The starting design is a 113-residue nanobody modelled against a hemerythrin-like domain-containing protein from Actinomycetes.

Target: MCEYCGCRSIDLIGRFSEEHYSVVDRLGDFGRAVATGDLDKVGHSGTELANLLWPHTKAEEAGLFHEMRKDPDFAPTIDSLCDEHASLDEQLERIIDGDLAEYPAFERALRNHIDHEENGLFPAAAVGIDGPTWETINQLTHDFDHAEGIDHSHDGQHGEGLGERAHPTPHHP

Starting design: EVQLVESGGGVVQPGGSLRLSCVASRITYRIYVMAWYRQTPGNQRDWLATINRRGRANYADSVKGRFTVSRDNAKNTVYLQMNSLRPEDTALYYCRDKGNDYWGQGTLVTVSS

Folding the sequences together gives this model.
Amino acid sequence: MCEYCGCRSIDLIGRFSEEHYSVVDRLGDFGRAVATGDLDKVGHSGTELANLLWPHTKAEEAGLFHEMRKDPDFAPTIDSLCDEHASLDEQLERIIDGDLAEYPAFERALRNHIDHEENGLFPAAAVGIDGPTWETINQLTHDFDHAEGIDHSHDGQHGEGLGERAHPTPHHP
Amino acid sequence: EVQLVESGGGVVQPGGSLRLSCVASRITYRIYVMAWYRQTPGNQRDWLATINRRGRANYADSVKGRFTVSRDNAKNTVYLQMNSLRPEDTALYYCRDKGNDYWGQGTLVTVSS
């Protein structure tokens, strides 16, 4: 990718894209748990997926979505993506509670949502957002991460409450 | 790290009531299924009740009709209402997040004359 385009904005998109890979890997594990029919395994694996997905969607909403919604050209897309976040959260909860037949629809919805971001929103953001707005987005995302105890400075000492809590590799300088 | 903190234990006479609370830290942390257990010295922890996020609960036969579990998702809190307490209910009571497999430190309930 082009260094010429401003590394700071690419770094945040890169972070969210890496998180998408982790979510998809955990989704596969969740599908295998659902296939066993064992509600304890489903609950455990679904919780591990939620612990990746929920902080990820809230980080997107805290900065990138918050600022892009101010632009009328993006607002309808942001509203749609937020609705998808809410729908995914509700579907995941129902499957964890035992509605296992919903898994195929949930998997399709999550993969489609990631595609909407990867192939729709992120390219549009990379081209359409100016430097000062990226600085605001980065600060809001940093503030959210700090409030939630997510450490991107590579210190790795702070406690975590999610499955694999520590992300020892810093995401941004 | 997530911490589960039980409270509300104490000394009560037979026939009395207590309400236990279990609070989870961290606002981004989701607790889908919570359970209550109790333990007497020298014994394994006994399961008492389980509740999902929608409020659907299941109970062990030994406490059904006397104990009620409930939850407040906005506060990340689960409650155990214990009525018609008996001396054999004397135990250390634990909450457990079954999805993440976390346990609280426990709160002591003593039922004696």

Residues are numbered sequentially along each chain, not by an antibody scheme. All structures and binding outcomes here are computed predictions, not measurements.

The nanobody sets its three binding loops against a largely helical, acid-rich surface. In CDR1, Y32 lies against target T47, A50, E93 and I96, while R30 forms a salt bridge with target D89. In CDR2, R53 pairs with target E93, and N52, R54 and R56 gather around target D97. In CDR3, K98, G99 and N100 meet target D40, H44 and N51, respectively.

Each design mutates the nanobody in the reference, meaning the best design so far.

## Design 1: K98→N

Problem: Does K98→N in CDR3 raise predicted binding?

Solution: It doesn't; it lowers it. The lysine forms a salt bridge with target D40, and the variant has no reliable pose. Asparagine is shorter and neutral, so losing that charge pair is the likely cost.

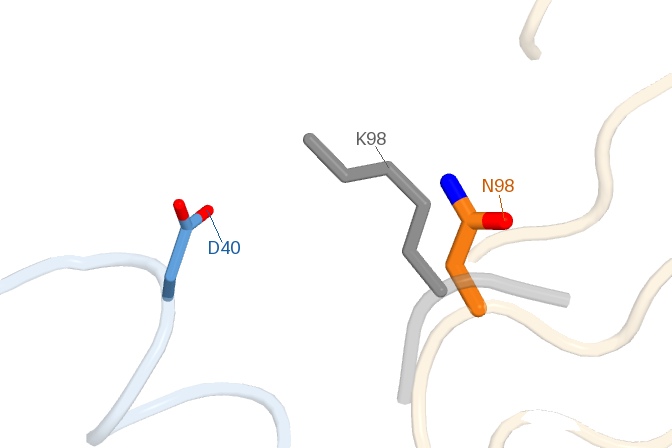
K98→N beside target D40, with the old side chain gray, the new one orange and target residues blue. In every panel, a dashed line is a polar contact in that particular model; the description keeps to bonds found in a majority of the models.

## Design 2: R30→Y

Problem: Is the R30→Y variant a tighter or looser binder than the reference?

Solution: Much looser, by prediction. This CDR1 arginine rests on target W54 and pairs with target D89. With tyrosine, no convincing complex emerges. A ring could supply packing, but probably cannot replace the positive charge.

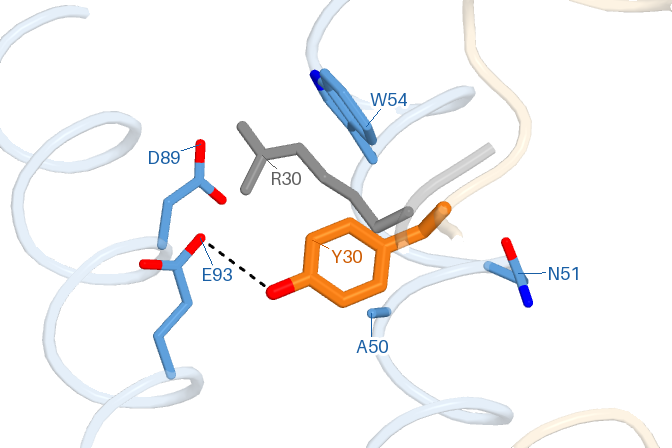
R30→Y near target W54, D89 and E93.

## Design 3: Y32→W

Problem: Would you keep the Y32→W variant or drop it?

Solution: Drop it; predicted binding suffers badly. Tyrosine fits among target T47, A50, E93 and I96, whereas the variant cannot be placed with confidence. Tryptophan's larger ring system may crowd this spot.

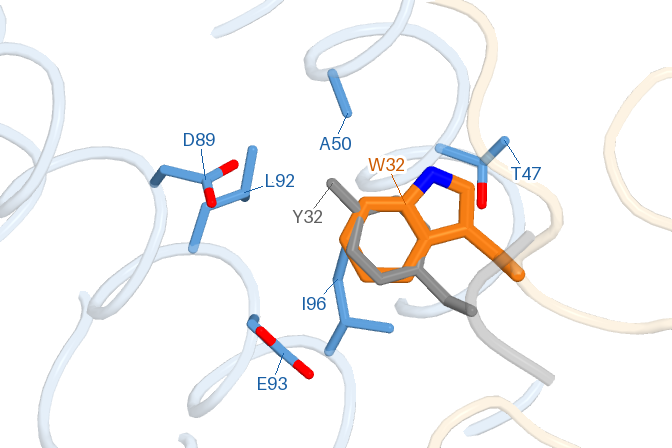
Y32→W among target T47, A50, E93 and I96.

## Design 4: Y32→A

Problem: Would Y32→A be preferred over the reference?

Solution: No, the reference is predicted to bind far better. Alanine removes the ring lying against those same target residues, and the pose becomes uncertain. Since both growing and shrinking this side chain hurt, a close fit seems necessary.

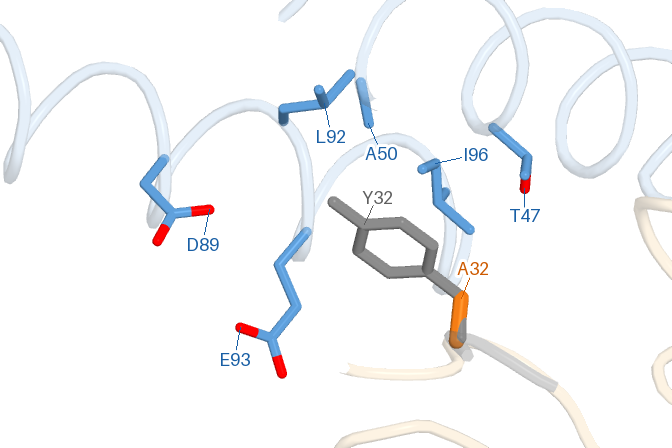
Y32→A, overlaid on the reference pose, with target T47, A50, E93 and I96.

## Design 5: R54→E

Problem: Is R54→E in CDR2 an improvement?

Solution: No, it is a large predicted regression. The arginine makes a salt bridge with target D97, and the variant finds no dependable placement. Glutamate presumably turns attraction into repulsion.

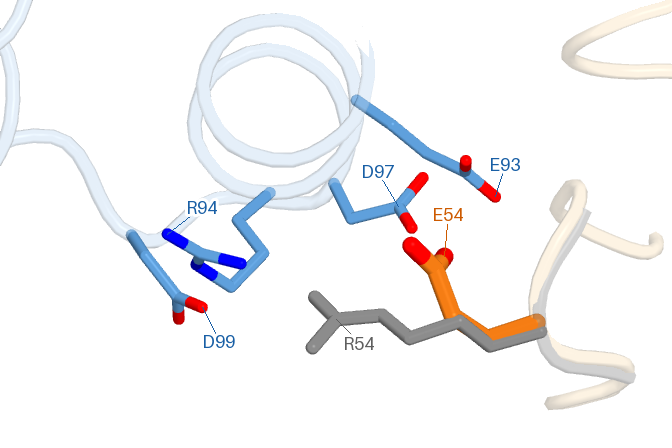
R54→E, overlaid on the reference pose, near target D97 and D99.

## Design 6: R53→S

Problem: Does R53→S in CDR2 raise predicted binding?

Solution: It does, and this becomes the reference. Serine gives up the salt bridge with target E93 but still touches that residue. The pose shifts, and both S53 and binder R54 gain backbone hydrogen bonds with target D97. A smaller side chain may let the loop settle more snugly, which can outweigh a charge pair.

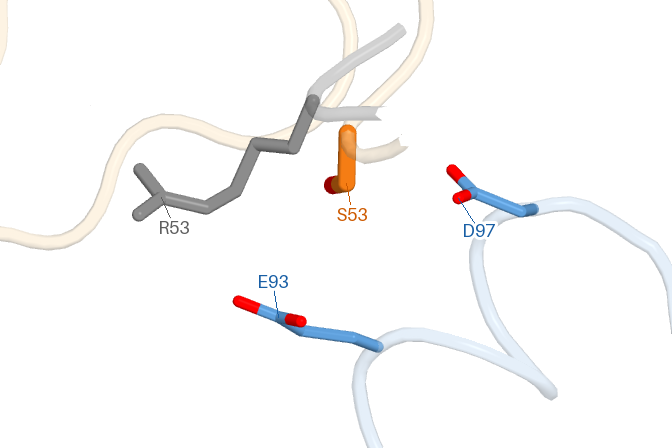
R53→S beside target E93 and D97.

## Design 7: N52→W

Problem: Does N52→W in CDR2 give a tighter or looser binder?

Solution: Tighter in the model, so it joins S53 in the reference. Asparagine touches only target D97; tryptophan also reaches target L39, plausibly burying more nonpolar surface.

As the pose adjusts, binder S53 gains a hydrogen bond to target E93, R54 meets target R94, and K98 picks up its salt bridge with target D40 again. Binder R26 loses a hydrogen bond to target E148's backbone, and T28 leaves target P55 and F144, so the gain may not be the ring's alone.

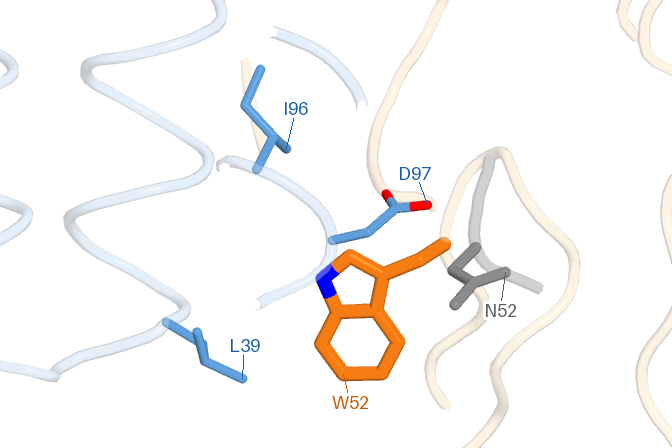
N52→W with target L39, I96 and D97.

## Design 8: R30→Q

Problem: Should we keep R30→Q or drop it?

Solution: Drop it; expected binding falls sharply. By now the arginine bridges two target acids, D89 and E93. Glutamine is polar but uncharged, and yields no trustworthy pose. Together with the tyrosine result, this suggests that charge matters here.

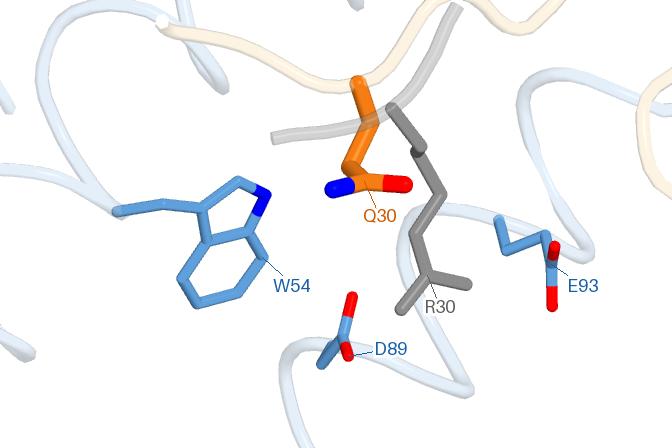
R30→Q, overlaid on the reference pose, near target W54, D89 and E93.

## Design 9: T28→S

Problem: Would T28→S in CDR1 be preferred over the reference?

Solution: No; predicted binding is about equal, so T28 stays. Both side chains touch target E148 despite a shift in pose. Threonine's extra methyl group apparently adds little.

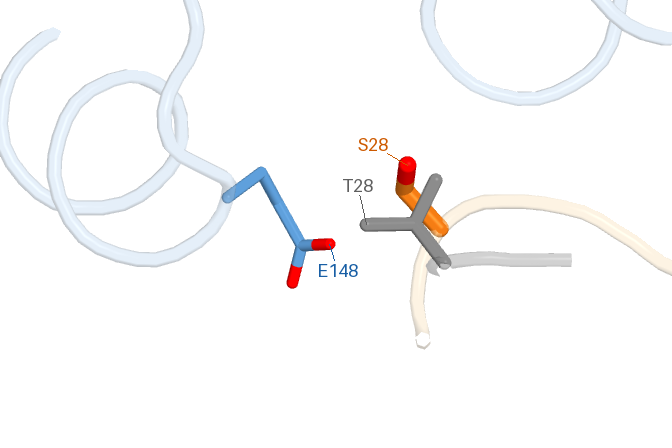
T28→S beside target E148.

## Design 10: G99→K

Problem: Does G99→K in CDR3 represent an improvement?

Solution: No, computed binding is far weaker. The glycine hydrogen-bonds to target H44 through its backbone, and the lysine variant has no well-defined pose. So close an approach may leave no room for a long side chain.

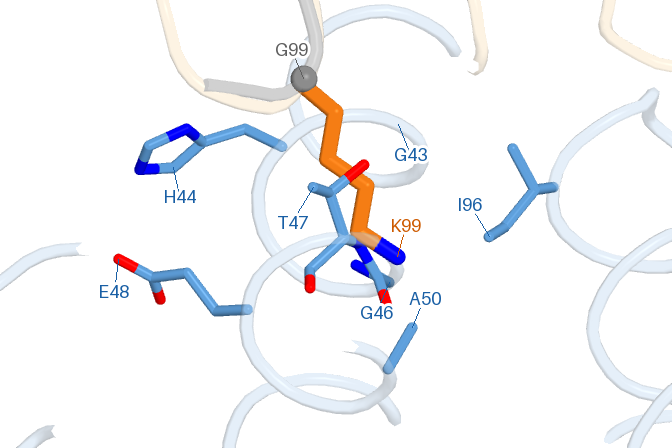
G99→K, overlaid on the reference pose, near target G43, H44 and T47.

## Design 11: R56→K

Problem: Does R56→K in CDR2 raise predicted binding?

Solution: It doesn't; it lowers it greatly. Arginine donates a hydrogen bond to the backbone of target D97. Lysine keeps the charge, yet its complex is uncertain. Arginine's reach and hydrogen-bonding geometry may be what count.

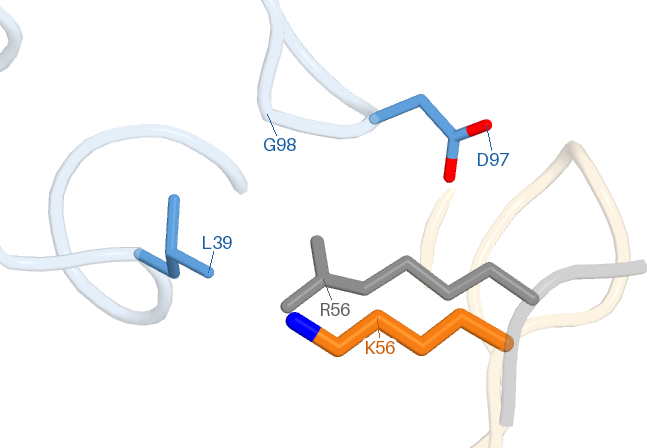
R56→K near target L39, D97 and G98.

## Design 12: R54→D

Problem: Is the R54→D variant tighter or looser than the reference?

Solution: It is predicted to be far looser. The arginine now lies against target R94 and D97 and forms salt bridges with target D97 and D99. Aspartate, like glutamate, gives no credible pose, consistent with repulsion from these acids.

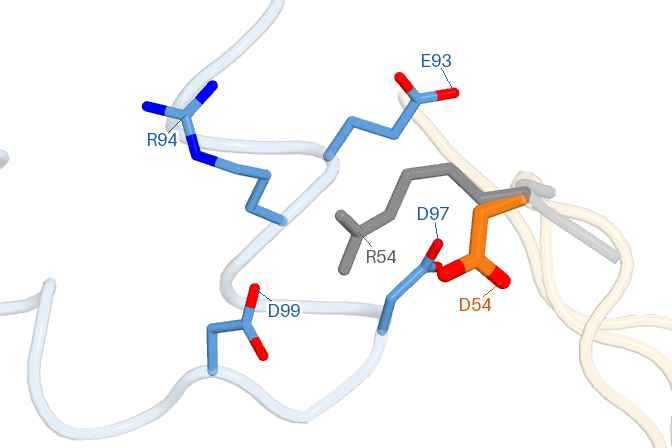
R54→D, overlaid on the reference pose, with target R94, D97 and D99.

## Design 13: Y29→R

Problem: Would you keep Y29→R in CDR1 or drop it?

Solution: Either way; predicted binding hardly moves, and the reference retains Y29. Tyrosine only grazes target N51 and W54, while arginine settles against N51. In the shifted pose, binder R30 gains contact with target W54 and Y32 with target T47, but R30 loses its salt bridge to target E93. These changes may cancel.

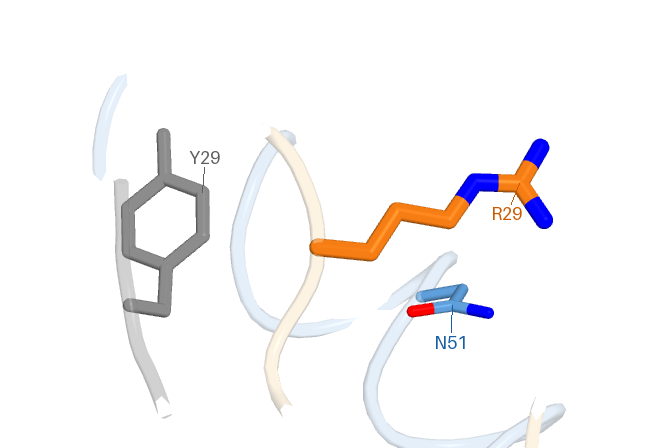
Y29→R beside target N51, with the old binder overlaid on the new pose.

## Design 14: S53→D

Problem: Would S53→D be preferred over the reference?

Solution: No, the reference binds much better in the model. Serine hydrogen-bonds to target E93 and D97, whereas the aspartate variant lacks a reliable placement. Small size is apparently not enough, as a negative charge would face two acids.

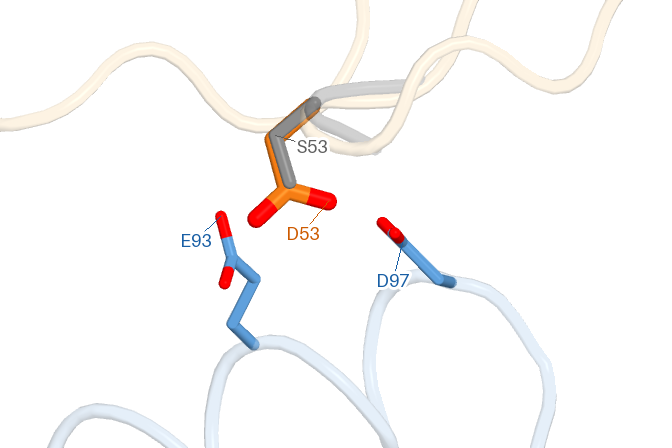
S53→D, overlaid on the reference pose, beside target E93 and D97.

## Design 15: Y32→I

Problem: Is Y32→I an improvement?

Solution: No, predicted binding drops steeply. In this reference, tyrosine contacts target A50, E93 and I96 and hydrogen-bonds to target W54. Isoleucine leaves the pose unresolved. Like tryptophan and alanine, it lacks tyrosine's shape and hydroxyl, either of which may be needed.

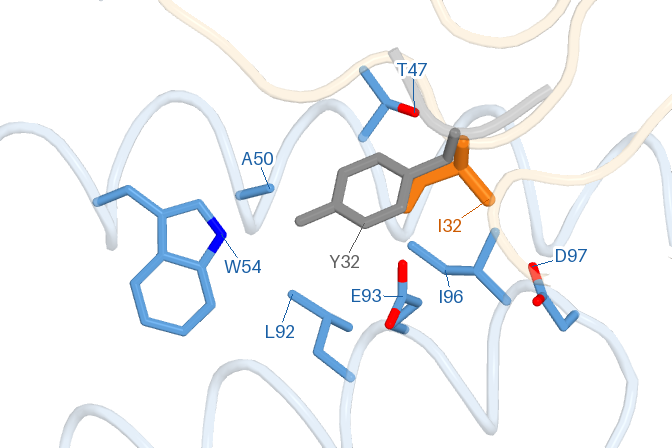
Y32→I, overlaid on the reference pose, among target A50, W54, E93 and I96.

## Design 16: T28→P

Problem: Does T28→P raise predicted binding?

Solution: It does, and P28 is carried forward with W52 and S53. Threonine touches target E148, but proline rests on target N51 in a shifted pose. Binder Y29 gains a hydrogen bond to target D89, Y32 meets target T47, and W52 reaches target I96. Proline restricts the backbone as serine cannot, and may hold CDR1 in a better shape.

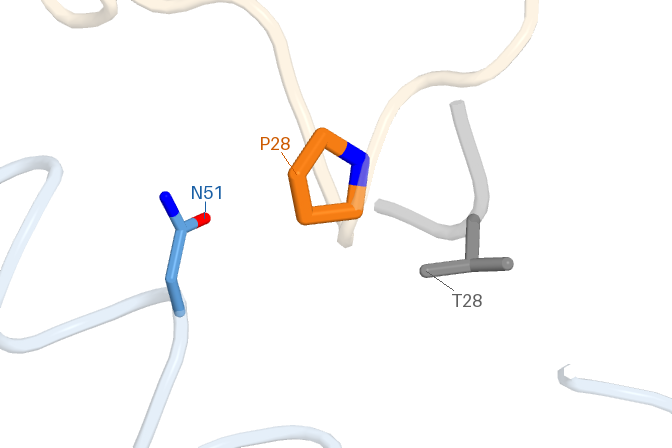
T28→P beside target N51, with the old binder overlaid on the new pose.

## Design 17: K98→N

Problem: On this updated reference, does K98→N bind more tightly or more loosely?

Solution: More loosely, by prediction. The pose shifts, the salt bridge with target D40 disappears, and asparagine merely brushes target H44. The gains elsewhere do not seem to make that charge pair dispensable.

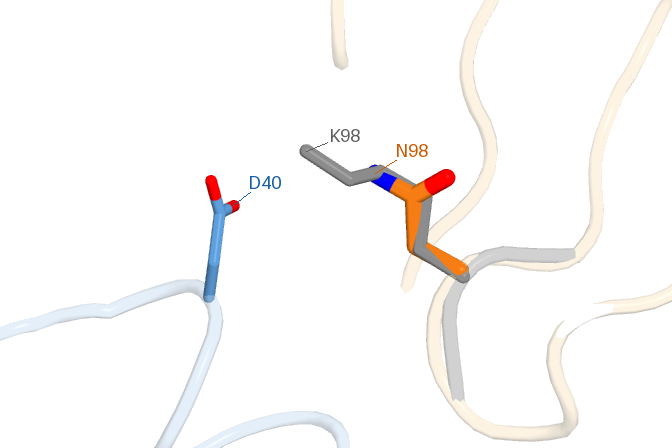
K98→N near target D40, with the old binder overlaid on the new pose.

## Design 18: Y29→F

Problem: Would you keep Y29→F or drop it?

Solution: Drop it; modelled binding suffers. Tyrosine now lies on target W54 and hydrogen-bonds to target D89, while phenylalanine, lacking the hydroxyl, only skims target N51. As the pose moves, binder S53 gains a backbone hydrogen bond with target D97, but P28 loses target N51 and W52 loses target I96. The hydroxyl probably anchors this arrangement. Arginine was tolerated earlier, but that was before the bond to target D89 had formed.

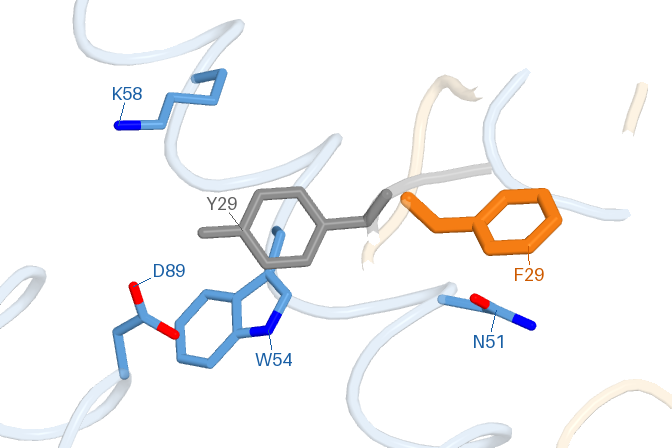
Y29→F with target N51, W54 and D89.

## The resulting nanobody

Design 16 is the best overall, combining T28→P, N52→W and R53→S. It is predicted to bind far better than the starting design, and its interface is modelled with confidence.

Final design: EVQLVESGGGVVQPGGSLRLSCVASRIPYRIYVMAWYRQTPGNQRDWLATIWSRGRANYADSVKGRFTVSRDNAKNTVYLQMNSLRPEDTALYYCRDKGNDYWGQGTLVTVSS

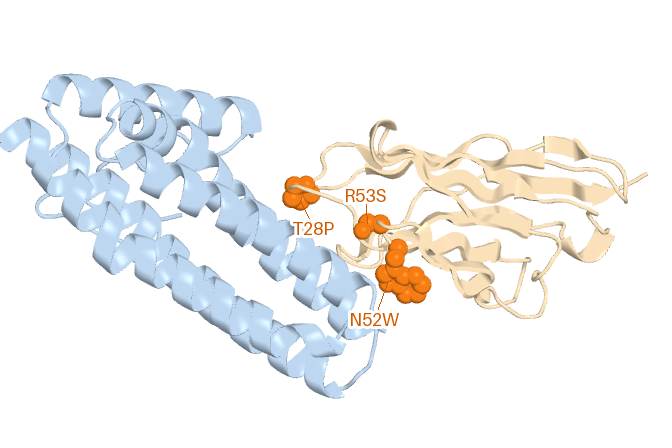
The final complex, with the target pale blue, the binder pale orange and the side chains that differ from the start as orange spheres.

## What this target wants

The predictions favor positive charges placed at particular target acids: binder R30 at D89 and E93, binder R54 at D97 and D99, and binder K98 at D40. At binder position 56, they prefer arginine to lysine for reaching the backbone of target D97.

They also favor three aromatic side chains on the binder. Y32 fits among target T47, A50, E93 and I96, W52 covers target L39, I96 and D97, and Y29 spans target W54 and D89. Compact residues complete the fit, with proline at binder position 28, neutral serine at 53 and glycine at 99. Binder N100 hydrogen-bonds to target N51, though its importance is untested.

The changes to avoid, by these predictions, are acids at binder positions 53 and 54, loss of charge at 30 or 98, resizing Y32, a long side chain at 99, and removing the Y29 hydroxyl once it engages target D89.